# Designing a nanobody against a Flavobacterium YopX domain protein

The target is a YopX protein domain-containing protein from Flavobacterium, possibly a single domain of it.

Target sequence: MKYKDELVFIDNETGEKLIFNFNTWIEVIKGIIVKYTNKDSLEAEDLIMKRNFLMPETYNQVIFYSHDTEYHWAMLLVYGDNYWLNGINSDEPIDYLEWDQEYRKVNSLKEESFEFV

Starting nanobody, numbered sequentially along the chain: QVQLQESGGGLVQAGGSLRLTCALSERAISGYVVGWFRQPPGKEREFVASLRWRTGKAHYTDSVKGRFTISRDNAENTLYLQMNSLKTEDTAVYYCAATRWQLGIRASDYDYWGQGTQVTVSS

Here is the predicted structure of the unmutated complex.
Amino acid sequence: MKYKDELVFIDNETGEKLIFNFNTWIEVIKGIIVKYTNKDSLEAEDLIMKRNFLMPETYNQVIFYSHDTEYHWAMLLVYGDNYWLNGINSDEPIDYLEWDQEYRKVNSLKEESFEFV
Amino acid sequence: QVQLQESGGGLVQAGGSLRLTCALSERAISGYVVGWFRQPPGKEREFVASLRWRTGKAHYTDSVKGRFTISRDNAENTLYLQMNSLKTEDTAVYYCAATRWQLGIRASDYDYWGQGTQVTVSS
């Protein structure tokens, strides 16, 4: 895959060091689309490709991806902007925490998409 | 959407301990980062600690590491800040806050705020 985990960034103002697990983040978004929408794996991949998430080069670019949950990003890809105004619930499903934990484990993904070191 | 209410502040002698509590609304909080900020007298609000609700993983400002512990009780929908070895410079109004941003250390990153609870550490 062209997405990578363990990308390291430093906020030059604070010295804060963060790790962005970009591949994990993308794979979790893909898994959400397949689990919680009517899209299959190929359709989910196509939506992600069309969105064209660039590999971040700066701390601020990682911050931009962190502005919403993986669930919210997934719903945006499938249903578009303001989807919650059109009857699609923006709250994570009741089973989401259990699904997320299992999905990451089964697919050997990182426990966190975003971490401070 | 998320409502927050702090409690547990008070007056304590230096070296003492306090436990702050923040009750959160029942709406889906699992995707949120929650945290504690404080506003010392005459200063801007500053980051203390944050916690990713989904995993319980915490992050702390350097001045509180080893002394403060942020935690949550998922069943009670409650955030805690255990403050040990308190110093006079810890005197501030403490606020709990929540955001959907997955990295939250600036006050501007947070969307929902409590009303604050006063902590006063005497020498």

Every structure and binding effect described here is a computational prediction, not a measurement.

## CDR1 and the loop at target D91

Is the E26K variant a stronger binder than the starting nanobody?

Yes, it is predicted to be stronger. In the binder's CDR1, E26 has no stable partner, whereas K26 forms a salt bridge with target D91. Reversing the charge probably lets an idle position use this acidic loop. E26K is carried into the parent sequence, the best design so far and the basis for each new variant.

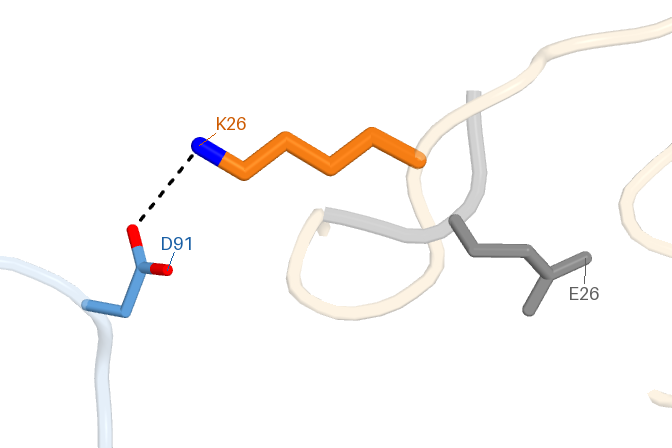
E26K beside target D91, with the old side chain in gray, the new one in orange and the target in blue. These views use one predicted model apiece and draw its polar contacts as dashes; the discussion ignores those that don't recur across predictions.

## The CDR loops around target E112 and F114

How does the pair R52N and L103M rate as a modification to binding?

Very harmful, by the prediction. In the parent sequence, R52 of CDR2 makes a salt bridge with target E112 and a hydrogen bond to the backbone of target F114. L103 of CDR3 nestles among target L18, I63, S66, F114 and F116. The variant cannot be placed reliably on the target. Asparagine lacks arginine's charge and reach, a plausible cause, but methionine may contribute too. Neither is kept.

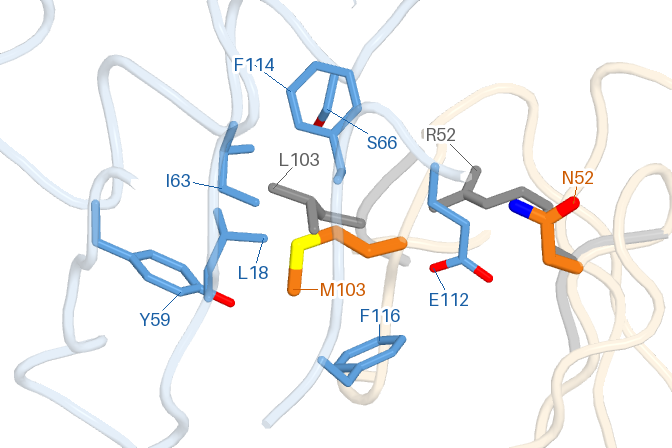
R52N and L103M with target L18, I63, S66, E112, F114 and F116.

Does a variant with R54Y and Q102S still hold onto the target as well as before?

No, its predicted hold is far weaker, and its binding position is uncertain. Binder R54 lies against target L97, D100 and R104, forming salt bridges with D100 and E112 that tyrosine cannot make. Binder Q102 shares a backbone hydrogen bond with target S66 and rests on S66 and F114, where serine would cover less surface. Either substitution could be responsible, and both are dropped.

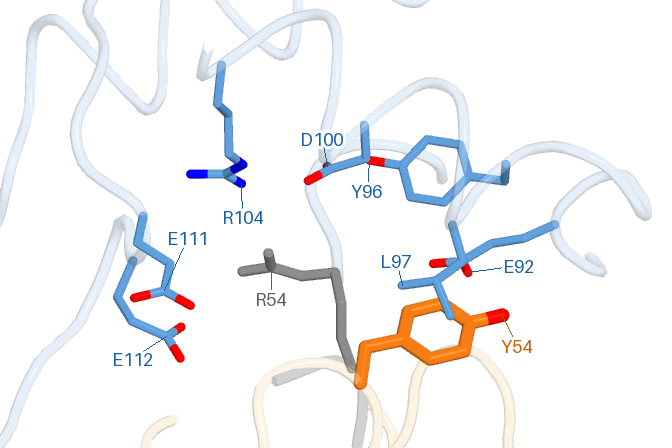
R54Y, overlaid on the parent's pose, with target L97, D100, R104, E111 and E112.

Suppose the binder receives S30F and R54S. Is that a gain, a loss or no real change in binding?

A large predicted loss, with no dependable model of the complex. Phenylalanine cannot supply the side-chain hydrogen bond that binder S30 makes to target E92, and serine at 54 offers neither arginine's charge nor its length. Both variants lacking R54 fare badly, which suggests that it matters, although each carries another substitution. The parent sequence stands.

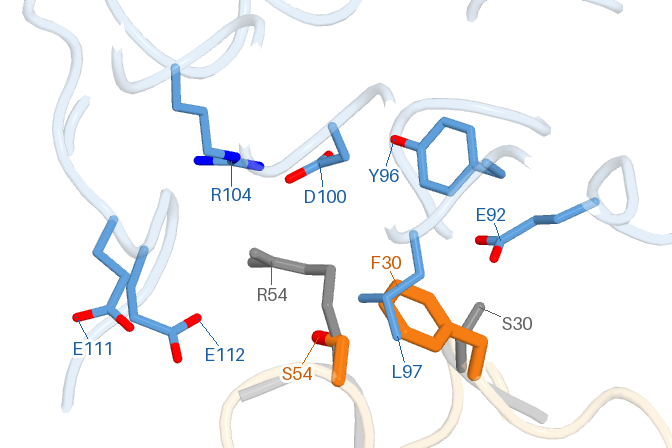
S30F and R54S, overlaid on the parent's pose, with target E92, L97, D100 and E112.

## CDR3 and CDR1 near target E16, H67 and E92

Do G104P and I105R together raise binding?

They do, and the predicted rise is large. In CDR3, R105 preserves isoleucine's packing against target E16 and F116 and adds a salt bridge with E16. Binder P104 only grazes target F116, but proline may stiffen a loop that glycine leaves flexible. The gain comes even though binder H59 loses its hydrogen bond to target E16 and binder R106 its salt bridges with target D11 and E13. The credit cannot be divided, and both substitutions join the parent sequence.

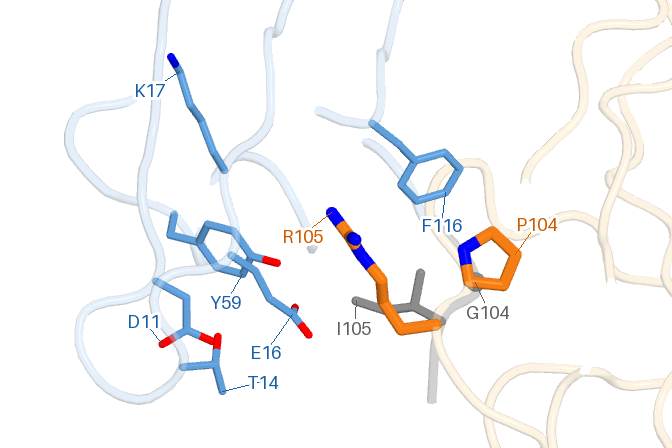
G104P and I105R with target D11, E16, Y59 and F116.

Is the variant with G31S and W101N a stronger binder than the parent sequence?

Yes, it is modelled as stronger. Binder G31 reaches target E92 through its backbone, while S31 hydrogen-bonds to E92 with its side chain and also sits against target T69. In CDR3, W101 leans on target H67, whereas N101 merely brushes S66 and H67. The serine's contacts offer a tempting explanation, but neither substitution is tested alone. Both are carried forward.

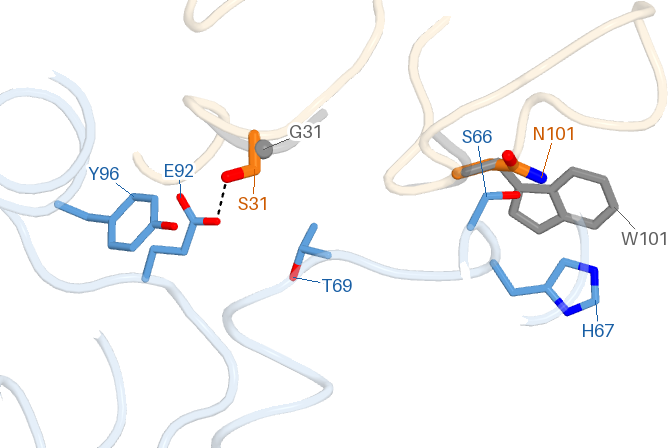
G31S and W101N with target S66, H67, T69 and E92.

How should S30Y be rated for its effect on binding?

Most likely harmful, according to the prediction. Binder S30 hydrogen-bonds to target E92 and touches target L97, and Y30 retains only the L97 contact. Tyrosine also has a hydroxyl, but its ring probably carries that group too far out to serve the same partner. S30 stays.

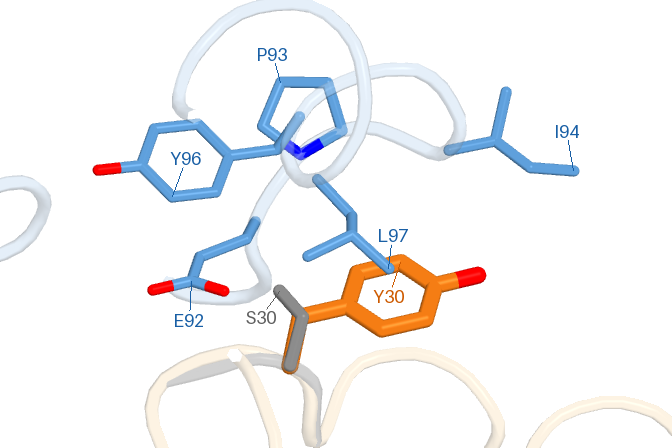
S30Y with target E92, Y96 and L97.

With K26E and R105I, does the binder hold on as well as before?

No, it is expected to hold on less well. Both substitutions restore starting residues. At binder position 26, a salt bridge with target D91 gives way to neighbouring negative charges. Binder I105 lies against target Y59 and F116 but lacks arginine's salt bridges with target D11 and E16 and its hydrogen bond to Y59. Poorer charge matching at either site could explain the result, so K26 and R105 remain.

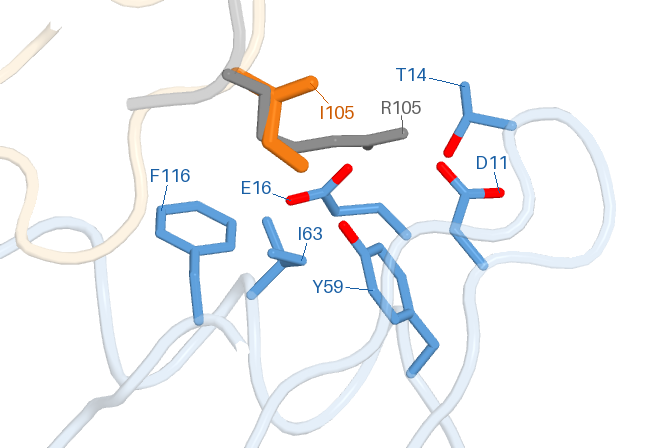
R105I with target D11, E16, Y59 and F116.

Say S31T goes into the binder. Does binding gain, lose or stay much the same?

It loses, in the prediction. T31 keeps serine's contact with target T69 and its hydrogen bond to target E92, and adds packing against E92 and Y96. However, binder S30 loses its hydrogen bond to E92, and binder R100 loses its salt bridge and packing with target D68. The extra methyl group seems to win local contact at the expense of other residues. S31 is retained.

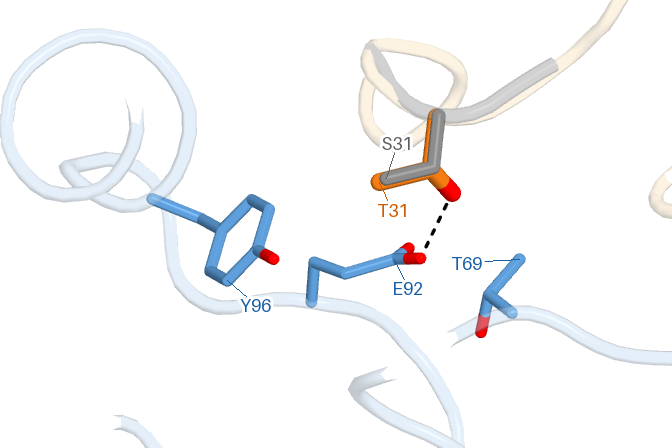
S31T with target T69, E92 and Y96.

Does N101S raise binding?

It does not; it lowers predicted binding. Asparagine and serine at this CDR3 position both make only glancing contact with target S66 and H67, so the contacts do not explain the difference. The parent sequence keeps N101.

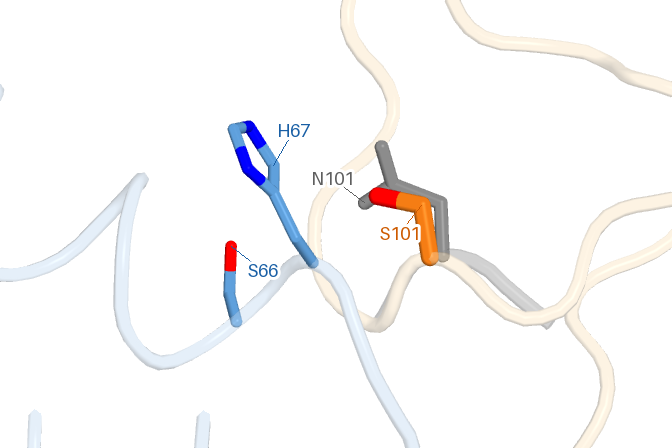
N101S with target S66 and H67.

Does the R105Y variant bind more strongly than the parent sequence?

No, the two are predicted to be about equivalent. Binder R105 forms salt bridges with target D11 and E16 and contacts target Y59. Y105 instead lies against target E16 and F116 and hydrogen-bonds to the backbone of K17. These interactions apparently compensate, so a positive charge is not the only workable choice here. With no clear gain, R105 stays.

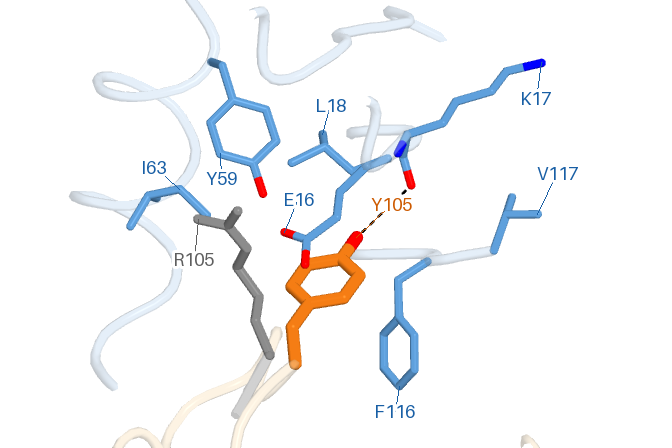
R105Y with target E16, K17, Y59 and F116.

## The acidic loops at target D68, E92 and E112

How do R52G and R100Q rate as a combined change to binding?

Very harmful, as computed. Glycine at binder position 52 gives up the salt bridge and packing with target E112 and the hydrogen bond to the F114 backbone. Binder Q100 still touches target T69 but loses arginine's salt bridge with D68, and binder Q102 slips off T69. Each substitution removes a positive charge facing an acidic residue, so both may contribute. Neither is adopted.

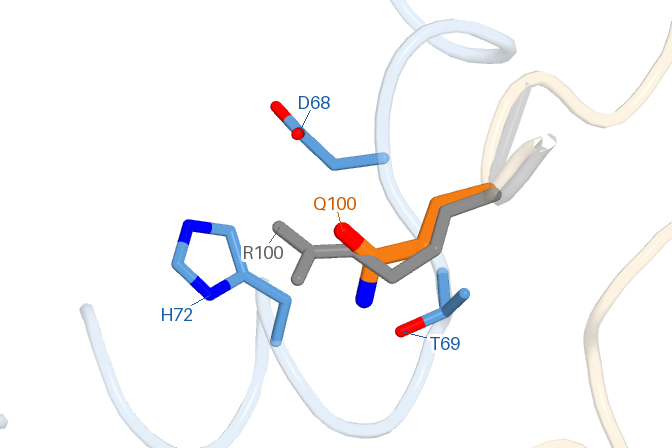
R100Q with target D68, T69 and H72.

Does the S31P variant grip the target as well as the parent sequence does?

No, its predicted grip is much weaker, and no reliable bound arrangement emerges. Binder S31 sits against target T69 and hydrogen-bonds to target E92. Proline has neither a hydroxyl nor a backbone NH to donate, and it may also distort CDR1. The substitution is discarded.

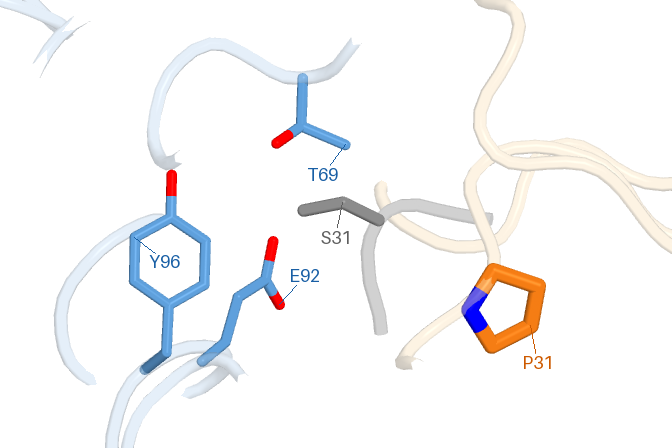
S31P, overlaid on the parent's pose, with target T69, E92 and Y96.

If the binder carries R52F, is the result a gain, a loss or no real change?

A loss of predicted binding. F52 still rests on target E112, but the salt bridge with it and the hydrogen bond to the backbone of target F114 disappear. This single substitution suggests that bulk cannot replace arginine's polar interactions. R52 remains.

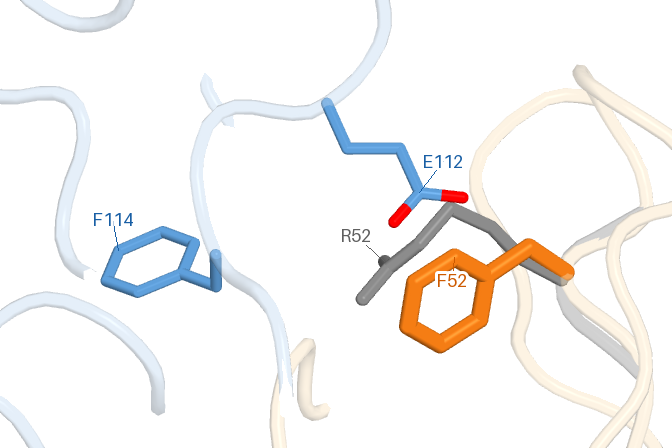
R52F with target E112 and F114.

Does combining S31D with K57R raise binding?

No, computed binding falls. Binder D31 has a backbone hydrogen bond to target E92, but it loses serine's contact with T69 and brings a negative charge near target E70. In CDR2, R57 keeps lysine's contacts with target E112 and trades a salt bridge with E115 for one with E111. Binder K26 also parts from target D91. Repulsion at position 31 seems the likelier cause, though the pair leaves this open. Both are rejected.

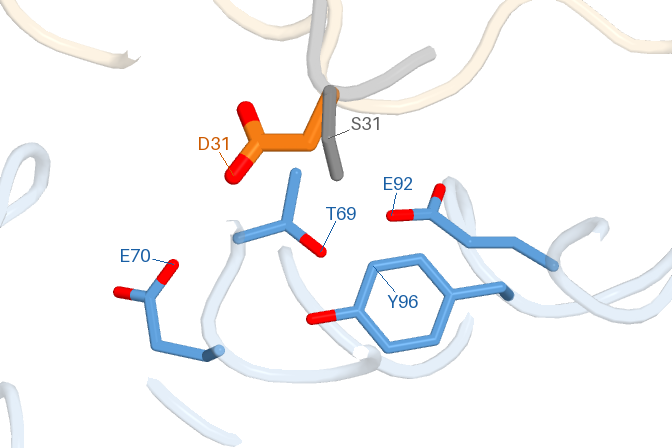
S31D with target T69, E70 and E92.

## CDR3 and the strands at target L18 and F116

Is the L103V variant a stronger binder than the parent sequence?

Yes, the prediction is for stronger binding. Like leucine, binder V103 fits against target L18, I63, S66, F114 and F116, a largely hydrophobic patch. Nearby, binder R105 gives up its salt bridge with target D11 and its packing on Y59, while gaining packing on target E16 and a hydrogen bond to the K17 backbone. The shorter side chain may let CDR3 settle better, though its own contacts do not show why. V103 enters the parent sequence.

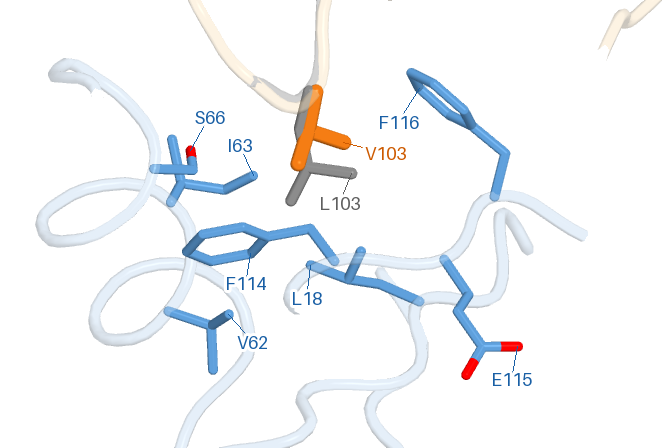
L103V with target L18, I63, S66, F114 and F116.

How does R105D rate as a change to binding?

It is predicted to be very harmful. Arginine's salt bridge and packing with target E16 and its bond to the K17 backbone vanish, leaving a carboxylate close to E16. Binder H59 and P104 also lose touch with target F116. Since neutral tyrosine is tolerated here, the damage probably reflects repulsion and lost reach more than the missing positive charge. R105 is kept.

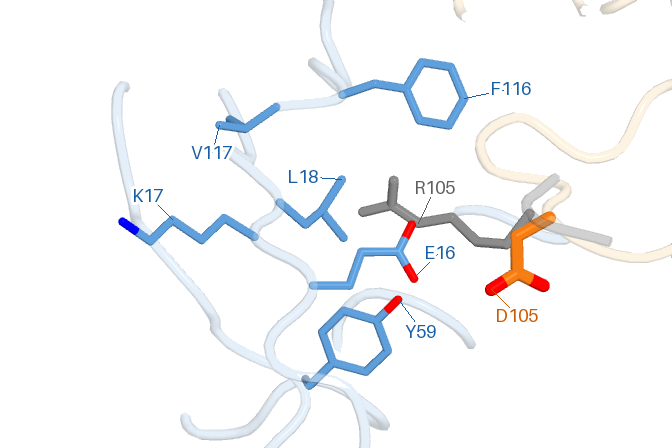
R105D with target E16, K17 and F116.

## CDR1 and CDR2 beside target T69 and E112

Does the S31H variant still hold onto the target as well as before?

No, its modelled hold is far weaker. H31 still touches target T69 and hydrogen-bonds to target E92, but the backbone bond to E92 is gone. Elsewhere, binder A28 leaves target D91, binder P104 leaves target F116, and binder R105 shifts from target K17 toward D11 and Y59. The larger ring may nudge the whole nanobody out of position. S31 stays.

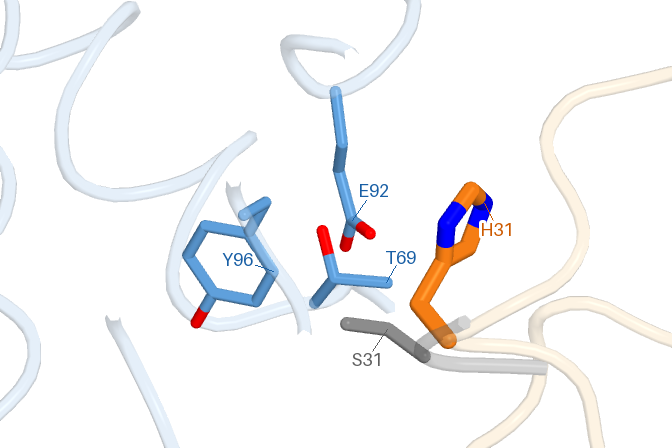
S31H with target T69, E92 and Y96.

Suppose R52K is introduced. Is there a gain, a loss or no real change in binding?

A predicted loss. Binder K52 only skims target F114, with neither arginine's hydrogen bond to that backbone nor its salt bridge with target E112. Lysine preserves the charge, so the site appears to depend on arginine's longer reach and its broad guanidinium group, which can engage both partners at once. R52 is retained.

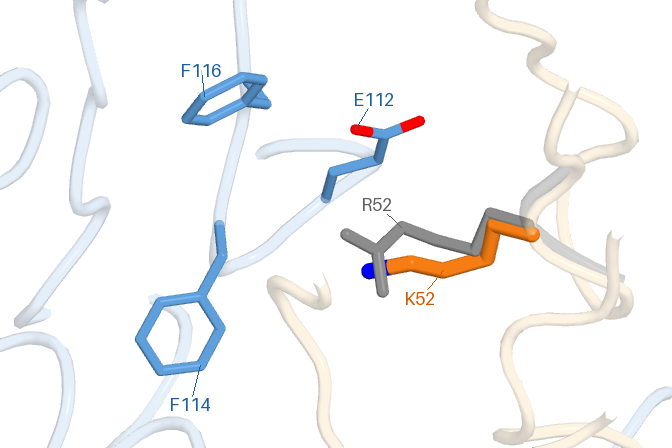
R52K with target E112, F114 and F116.

## The whole interface

The best design carries E26K, G31S, W101N, L103V, G104P and I105R. It is predicted to bind far better than the starting nanobody, and its interface is modelled with confidence.

Final sequence: QVQLQESGGGLVQAGGSLRLTCALSKRAISSYVVGWFRQPPGKEREFVASLRWRTGKAHYTDSVKGRFTISRDNAENTLYLQMNSLKTEDTAVYYCAATRNQVPRRASDYDYWGQGTQVTVSS

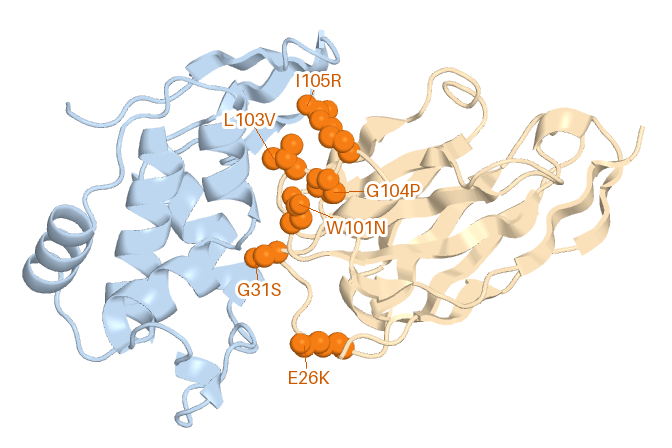
The final complex, with the target in pale blue, the binder in pale orange and the side chains that differ from the start as orange spheres.

The predictions favor a compact hydrophobic contact surrounded by positive charges and hydrogen-bond donors. At binder position 103, valine suits the patch around target L18, I63, F114 and F116 better than leucine. Beside it, binder Q102 pairs with the backbone of target S66. Binder P104 is favored in combination with R105, and asparagine is preferred to serine at 101 for reasons the contacts leave unclear.

The target's acidic residues call for lysine at binder position 26, facing D91, and arginine at 52, facing E112, where neither lysine nor phenylalanine matches it. Binder R54, facing target D100, and R100, against target T69, look worth preserving, although the evidence comes only from paired substitutions. Binder position 105 accepts arginine or tyrosine, both long enough to lie along target E16 and donate a hydrogen bond.

Near target E92, the predictions favor small serines at binder positions 30 and 31. They argue against aromatic rings at either position, against proline or even threonine at 31, and against acidic side chains at 26, 31 or 105, where the target already presents a negative charge.